# Substitutions in a minibinder against a SnoaL-like protein

The target, a SnoaL-like domain-containing protein from Actinomycetospora: MTTTTDTATVVRGIYDAFGRGDVPAVLGAFDPEIEWYESTGRIRGTYRGPQGVLDGVFVPISEEWEGFTVDTERLVSEGDVVVAVGTYRATCRATGKAMTSRFAHVWELRDGRAVRFEQIADTESFNAALS

The starting 87-residue binder: HLSKEELLEEFYKEIEEVAKKFFKENKLPDKEIKKFLDYYMNNLKTYLKYVPDVDEEKFKKFIDETLEIFLNVFAKWYKHMQKKKKQ

Backbone model:
Amino acid sequence: MTTTTDTATVVRGIYDAFGRGDVPAVLGAFDPEIEWYESTGRIRGTYRGPQGVLDGVFVPISEEWEGFTVDTERLVSEGDVVVAVGTYRATCRATGKAMTSRFAHVWELRDGRAVRFEQIADTESFNAALS
Amino acid sequence: HLSKEELLEEFYKEIEEVAKKFFKENKLPDKEIKKFLDYYMNNLKTYLKYVPDVDEEKFKKFIDETLEIFLNVFAKWYKHMQKKKKQ
């Protein structure tokens, strides 16, 4: 019997790709019109599409932070929604300050692709490292 | 009705030709074309795995909507990482 792969498997694949630094593979999991919300740092805002997320989120993170990791600790799924809870860790290049910030990521999937992402995080810890 | 494998094979040549033209126009190394094609074809395999009842027309529509997007993000990230290596 073949079990249909579900939304949690797609999201785990995204985190696995991110963990190995494979940003094209991460972006490849997105719907072309994905809506992406960030709540922390200079990347706070809303972005649309893989290009928008690359330009507004992943490139700035790569430039501003050294050793940025996204450690997922728990995934909970219901229907087309996956919530990942975990911890960011990085060092801010400009200030030299270490950052540890708890997060929850809310993913919405459609047809095996991410159509919406919302980052909710400990903004105080995240932003404190930037200055 | 084409199988998933037949759909992938049907469009591969066109995708490769578009990628080669894009890489040339954007001064990306030829050696990176295979890497892009591996990524993009894996994305198409994922689409076919999760989307029910995909026929040729629906598959082509997905390719038309996504190929240039993923070429652009691949190129942007490649150039970004090359810039970081020189710093």

The binder's third helix lies across a mostly helical target surface, with nonpolar side chains against target V23, P24, L27, P50, L54 and V59. Its second helix reaches target D22, G28 and the loop around D111.

All structures and binding outcomes here are computed, not measured. Each variant is made from, and compared with, the best design so far, called the template.

## 1. K76→M

Binder K76, in helix 3, rests against target L54 and forms a salt bridge with D55. The takeaway for K76→M is that predicted binding deteriorates. Methionine contacts target Q51, L54 and D55, but this neutral side chain probably cannot make up for the lost charge pair.

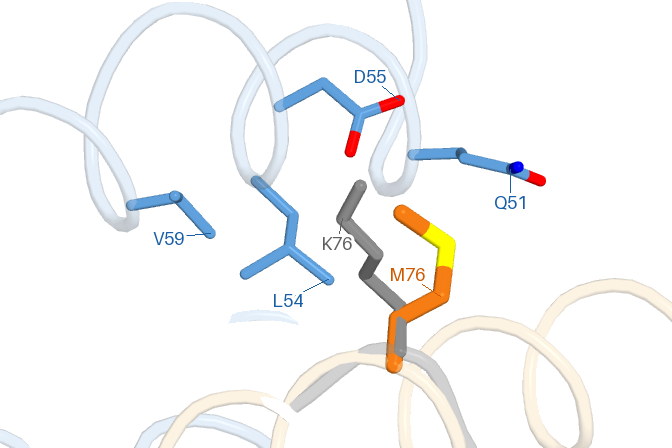
K76→M near target Q51, L54, D55 and V59, with the old side chain gray, the new one orange and target residues blue. The close-ups each come from a single predicted structure, whose polar contacts are dashed; a bond that most other predictions lack is treated as absent in the text.

## 2. K49→D

Binder K49, in helix 2, has no lasting contact with the target. Predicted binding by the K49→D variant resembles that of the template. Aspartate also stays clear of the target, which likely explains why reversing the charge matters so little.

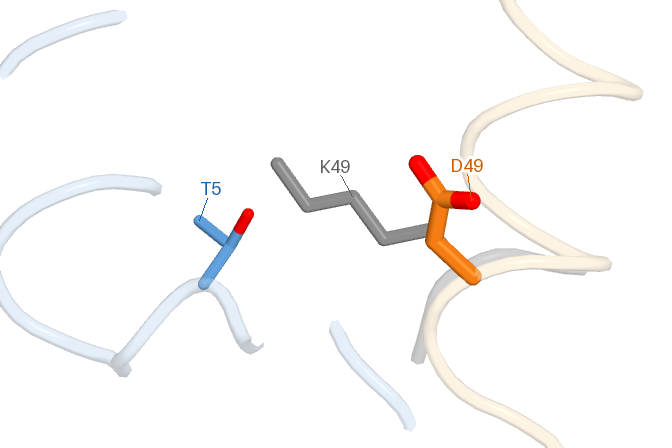
K49→D with target T5.

## 3. V51→T

Binder V51, in the loop after helix 2, leans on target D111. The prediction for V51→T: no real change in binding. Threonine gives up that contact, while binder Y39 gains contacts with target P24 and A25. Either the valine contributes little or the changes offset each other.

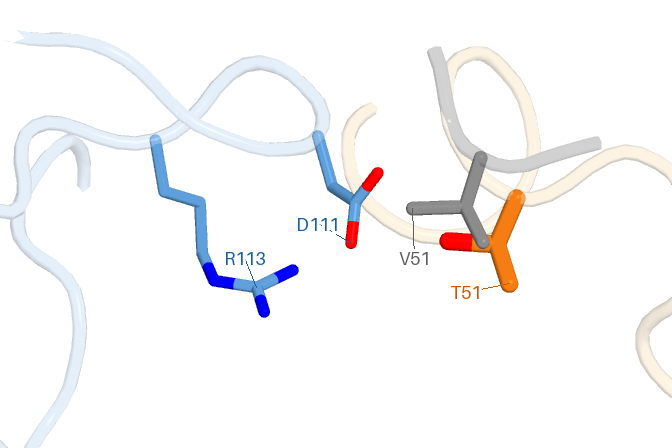
V51→T with target D111 and R113.

## 4. N43→H

Binder N43, in helix 2, lies against target G28. The modelled affinity of the N43→H variant comes out about even with the template's. Histidine hydrogen-bonds to the backbone of G28, apparently an equal exchange for asparagine's packing.

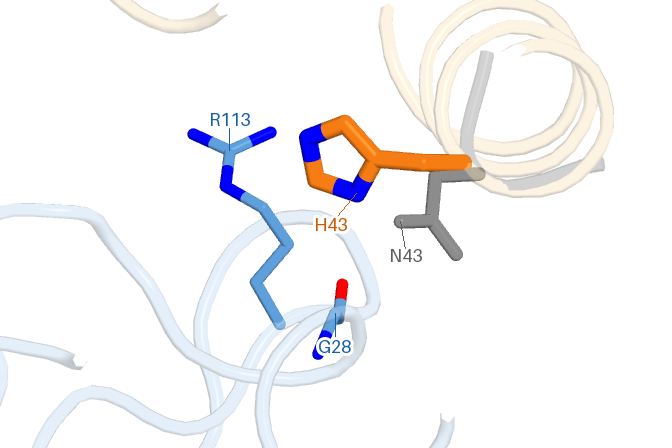
N43→H with target G28 and R113.

## 5. F62→K

Binder F62, in helix 3, packs against target R113. The predicted effect of F62→K on binding is unfavorable. Lysine puts a positive charge near the arginine, likely introducing repulsion where an aromatic ring offered a compatible surface.

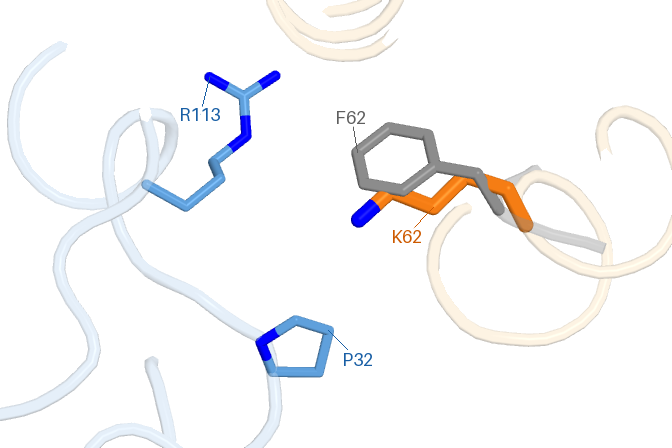
F62→K with target P32 and R113.

## 6. E65→F

Binder E65, in helix 3, only grazes target P32. The E65→F variant's computed affinity is far lower than the template's. Phenylalanine packs onto P32, while binder N43 loses contact with target G28. The contacts hardly explain so large a drop, though the ring may suit the proline's acidic neighbors poorly.

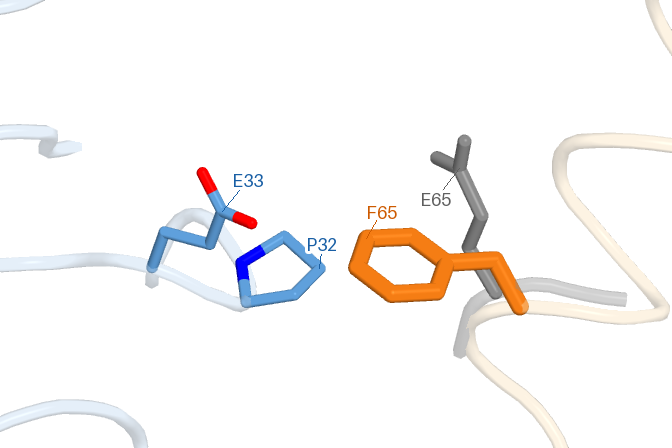
E65→F with target P32 and E33.

## 7. H80→I

Binder H80, late in helix 3, contacts target V59, S62 and E63 and hydrogen-bonds to S62. Here the takeaway is that predicted binding deteriorates sharply. Isoleucine retains only V59, and binder W77 and K84 also lose contacts. A branched, nonpolar side chain seems unable to serve the polar part of this patch.

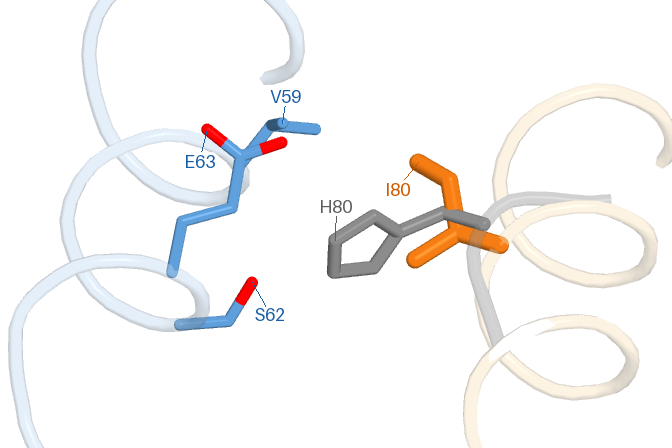
H80→I with target V59, S62 and E63.

## 8. K76→W

The template still has K76, beside target L54 and paired with D55. Modelled binding by the K76→W variant trails far behind the template's. Tryptophan contacts target V23, L54 and V59, and the binder shifts, taking its V73 off target P50 and Q51. Added bulk probably compounds the loss of the salt bridge.

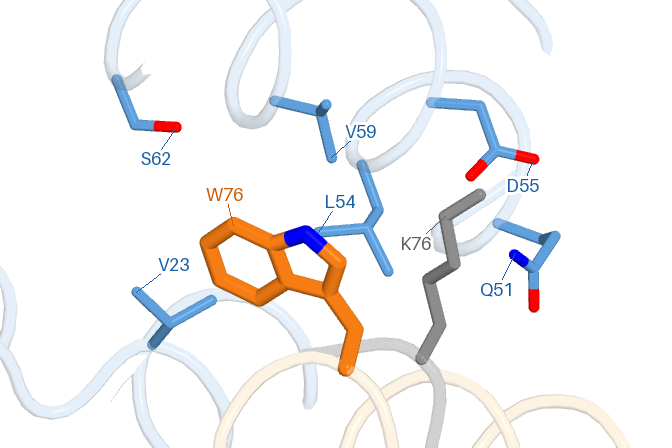
K76→W with target V23, Q51, L54, D55, V59 and S62.

## 9. E65→R

Binder E65 sits at the rim of the interface, just brushing target P32. The prediction for E65→R: a better binder, which becomes the template. Arginine only skims target D31, P32 and E33, with no salt bridge. The gain plausibly comes from replacing a negative charge with a positive one near acidic residues.

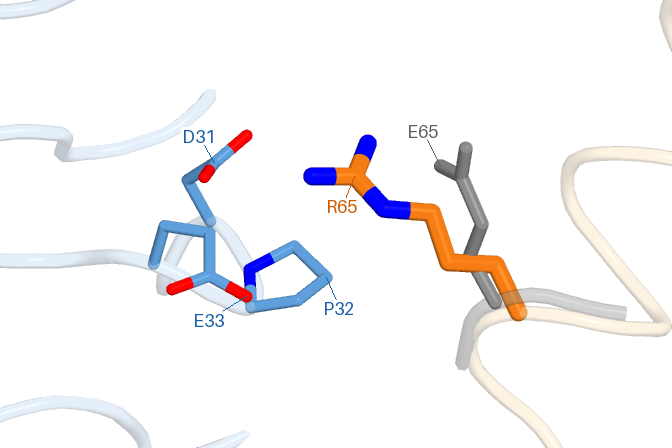
E65→R with target D31, P32 and E33.

## 10. F74→Y

Binder F74, in helix 3, rests on target P24. Set against the template, which now carries R65, the F74→Y variant comes out behind in predicted affinity. Tyrosine keeps the same contact, so the cause is unclear; its hydroxyl may be costly to accommodate without a partner.

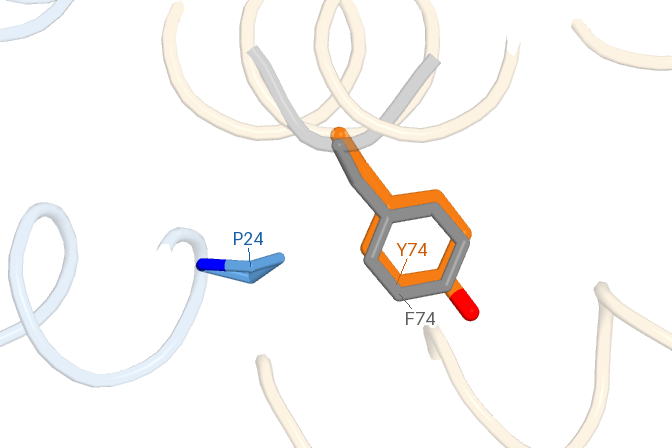
F74→Y with target P24.

## 11. H80→Y

Binder H80 spans target V59, S62 and E63, with a hydrogen bond to S62. The computed effect of H80→Y on binding is essentially nil. Tyrosine keeps these contacts and adds a hydrogen bond to E63, but binder W77 and K84 lose contacts with target S62. Unlike isoleucine, a polar ring apparently can stand in for histidine.

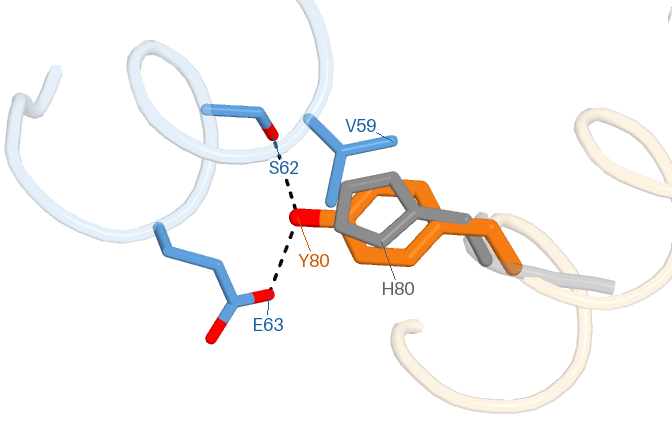
H80→Y with target V59, S62 and E63.

## 12. F70→S

Binder F70, midway along helix 3, lies against target G28 and P50. The F70→S variant's affinity is predicted to be lower than the template's. Serine makes no sustained target contact and is probably too short to fill the space the ring leaves.

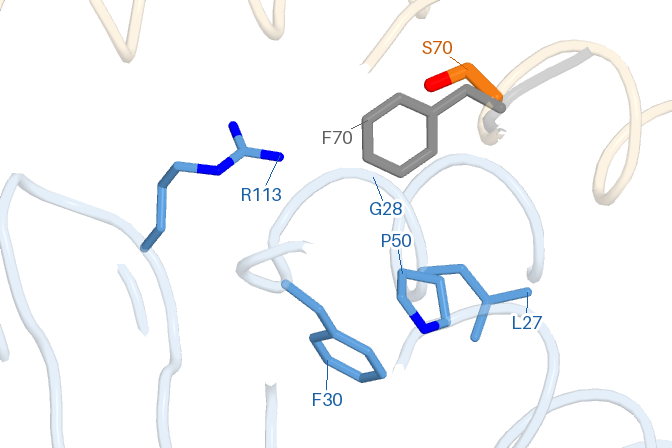
F70→S with target L27, G28, F30, P50 and R113.

## 13. N72→G

Binder N72, in helix 3, makes only glancing contact with target Q51. The takeaway for N72→G is that modelled binding holds steady. Glycine remains just as marginally involved, suggesting that the asparagine side chain adds little.

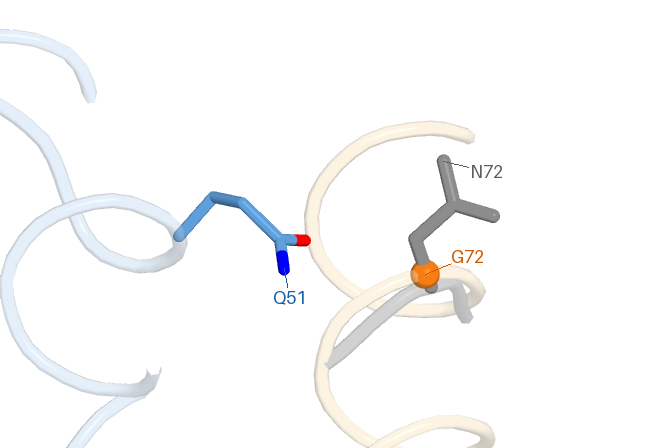
N72→G with target Q51.

## 14. R65→G

Binder R65 lightly touches target D31, P32 and E33. Predicted binding by the R65→G variant trails that of the template. Glycine loses these contacts, and binder K84 loses a hydrogen bond to target S62. The result fits a useful positive charge here, although glycine may also loosen the helix.

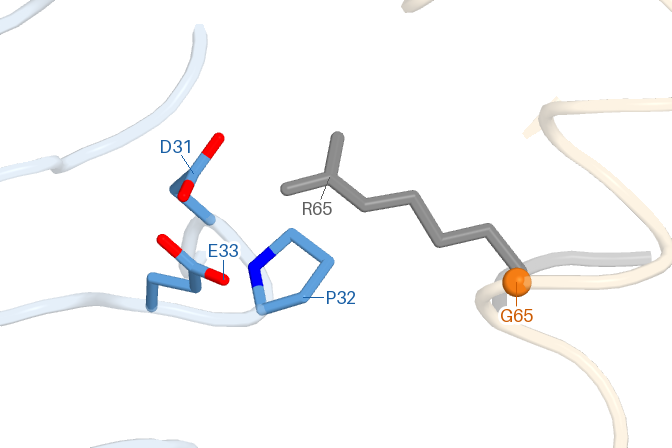
R65→G with target D31, P32 and E33.

## 15. N43→Q

Binder N43 still sits against target G28. The prediction for N43→Q: a stronger binder, and the new template. Glutamine also packs on G28, and binder I69 regains contact with target P32. A longer, flexible amide may settle better than asparagine or histidine, but the contacts leave this uncertain.

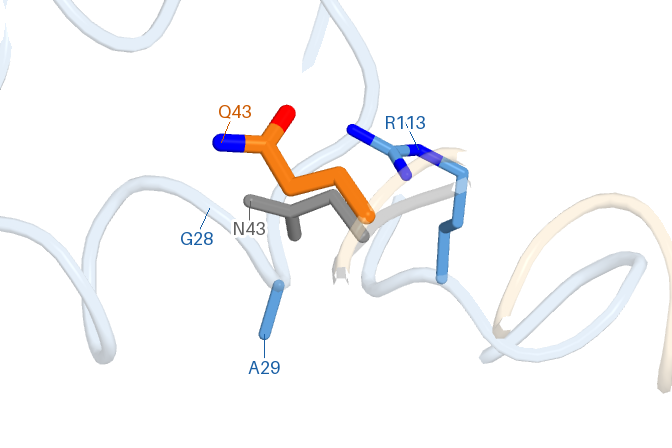
N43→Q with target G28, A29 and R113.

## 16. T66→V

Binder T66, in helix 3, contacts target P32. Against the template, now carrying Q43 and R65, the T66→V variant comes out far behind in computed affinity. Valine keeps P32, while binder Y50 loses target V10. The side chains are similar in shape, so the hydroxyl may matter in a way the contacts do not reveal.

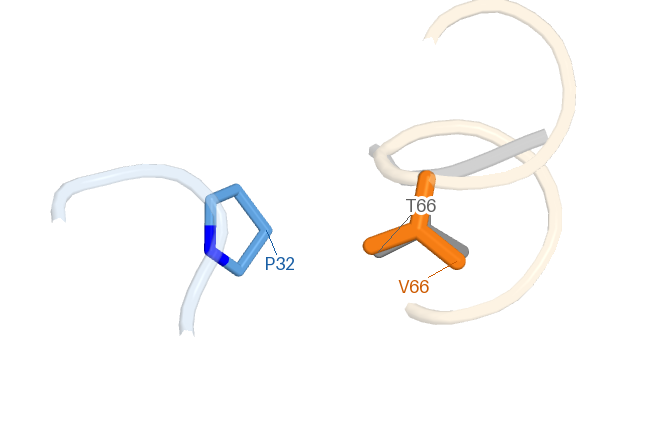
T66→V with target P32.

## 17. I69→F

Binder I69, in helix 3, nestles against target P32 and P50. The predicted effect of I69→F on binding is strongly unfavorable. The variant cannot be placed reliably on the target, so its contacts are unknown. The ring may be too large for the space by these prolines.

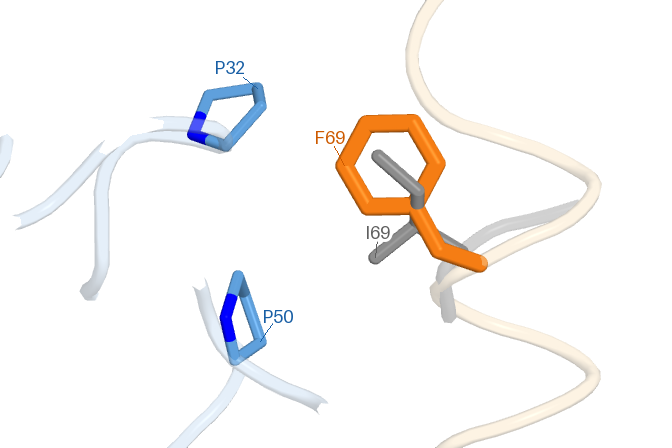
I69→F, laid onto the template's pose, with target P32 and P50.

## 18. Y50→T

Binder Y50, toward the end of helix 2, covers target D6, V10, D111 and G112. The Y50→T variant's modelled affinity is much lower than the template's. Threonine keeps G112 and hydrogen-bonds to the backbone of D111, but no longer reaches D6 or V10. The ring's broad coverage is likely worth more than the new bond.

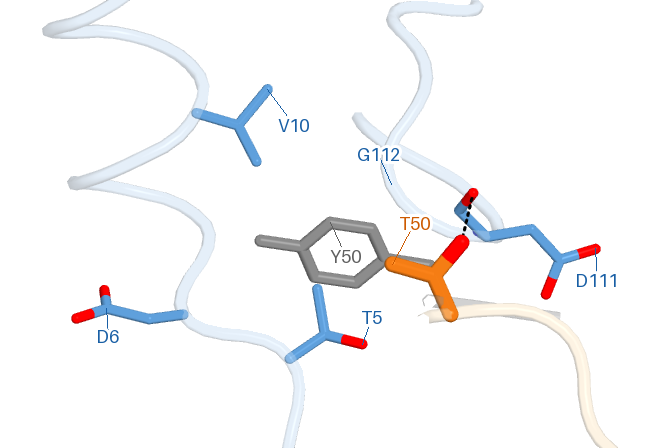
Y50→T with target T5, D6, V10, D111 and G112.

## 19. F62→P

Binder F62 still lies against target R113. The takeaway for F62→P is that predicted binding falls steeply. Proline scarcely reaches R113, and despite new contacts elsewhere, binder Y50 loses target V10 and binder V51 loses target D111. Proline removes the ring, as lysine did, and probably distorts helix 3 as well.

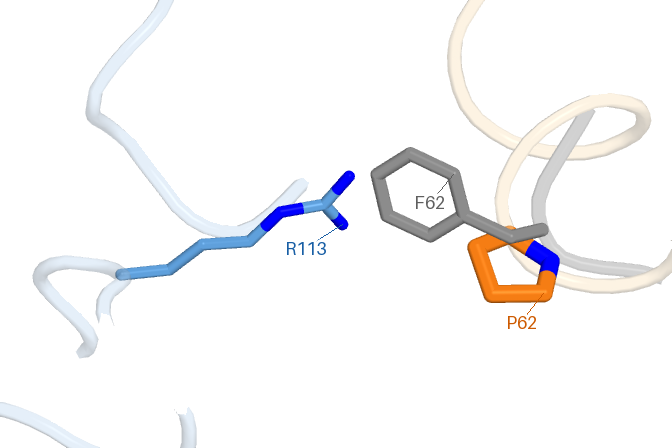
F62→P with target R113.

## What this target wants from a binder

The best design carries N43→Q + E65→R. It is predicted to bind far better than the starting design, with a confidently modelled interface.

Its sequence: HLSKEELLEEFYKEIEEVAKKFFKENKLPDKEIKKFLDYYMNQLKTYLKYVPDVDEEKFKKFIDRTLEIFLNVFAKWYKHMQKKKKQ

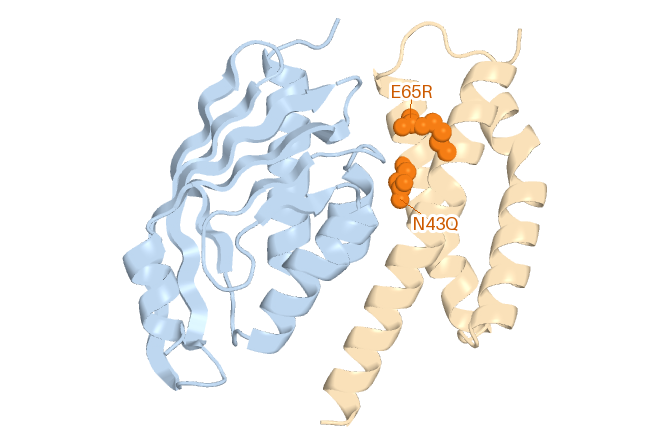
The final complex, with the target pale blue, the binder pale orange and the side chains that differ from the start as orange spheres.

The predictions favor keeping aromatic rings at binder Y50, F62, F70 and F74, facing target V10, R113, L27/G28 and P24 respectively, with phenylalanine preferred to tyrosine at 74. Near target P32, they favor the compact binder residues T66 and I69. Binder Y39, V73 and W77 also make broad contacts, but their importance is untested.

Around this packing, the predictions favor a positive charge at binder 76 for target D55 and another at 65 near target D31 and E33. Binder 80 suits a hydrogen-bonding ring, histidine or tyrosine, against target S62 and E63, while 43 does best with glutamine against target G28. Binder positions 49, 51 and 72 tolerate the substitutions tried.

The predictions argue against shrinking the contacting rings, placing a positive charge at 62 beside target R113, putting proline within helix 3 or adding large aromatics at 65, 69 or 76. Nonpolar replacements for the polar residues at binder 65, 66, 76 and 80 are all predicted to weaken binding, even when they keep or add packing.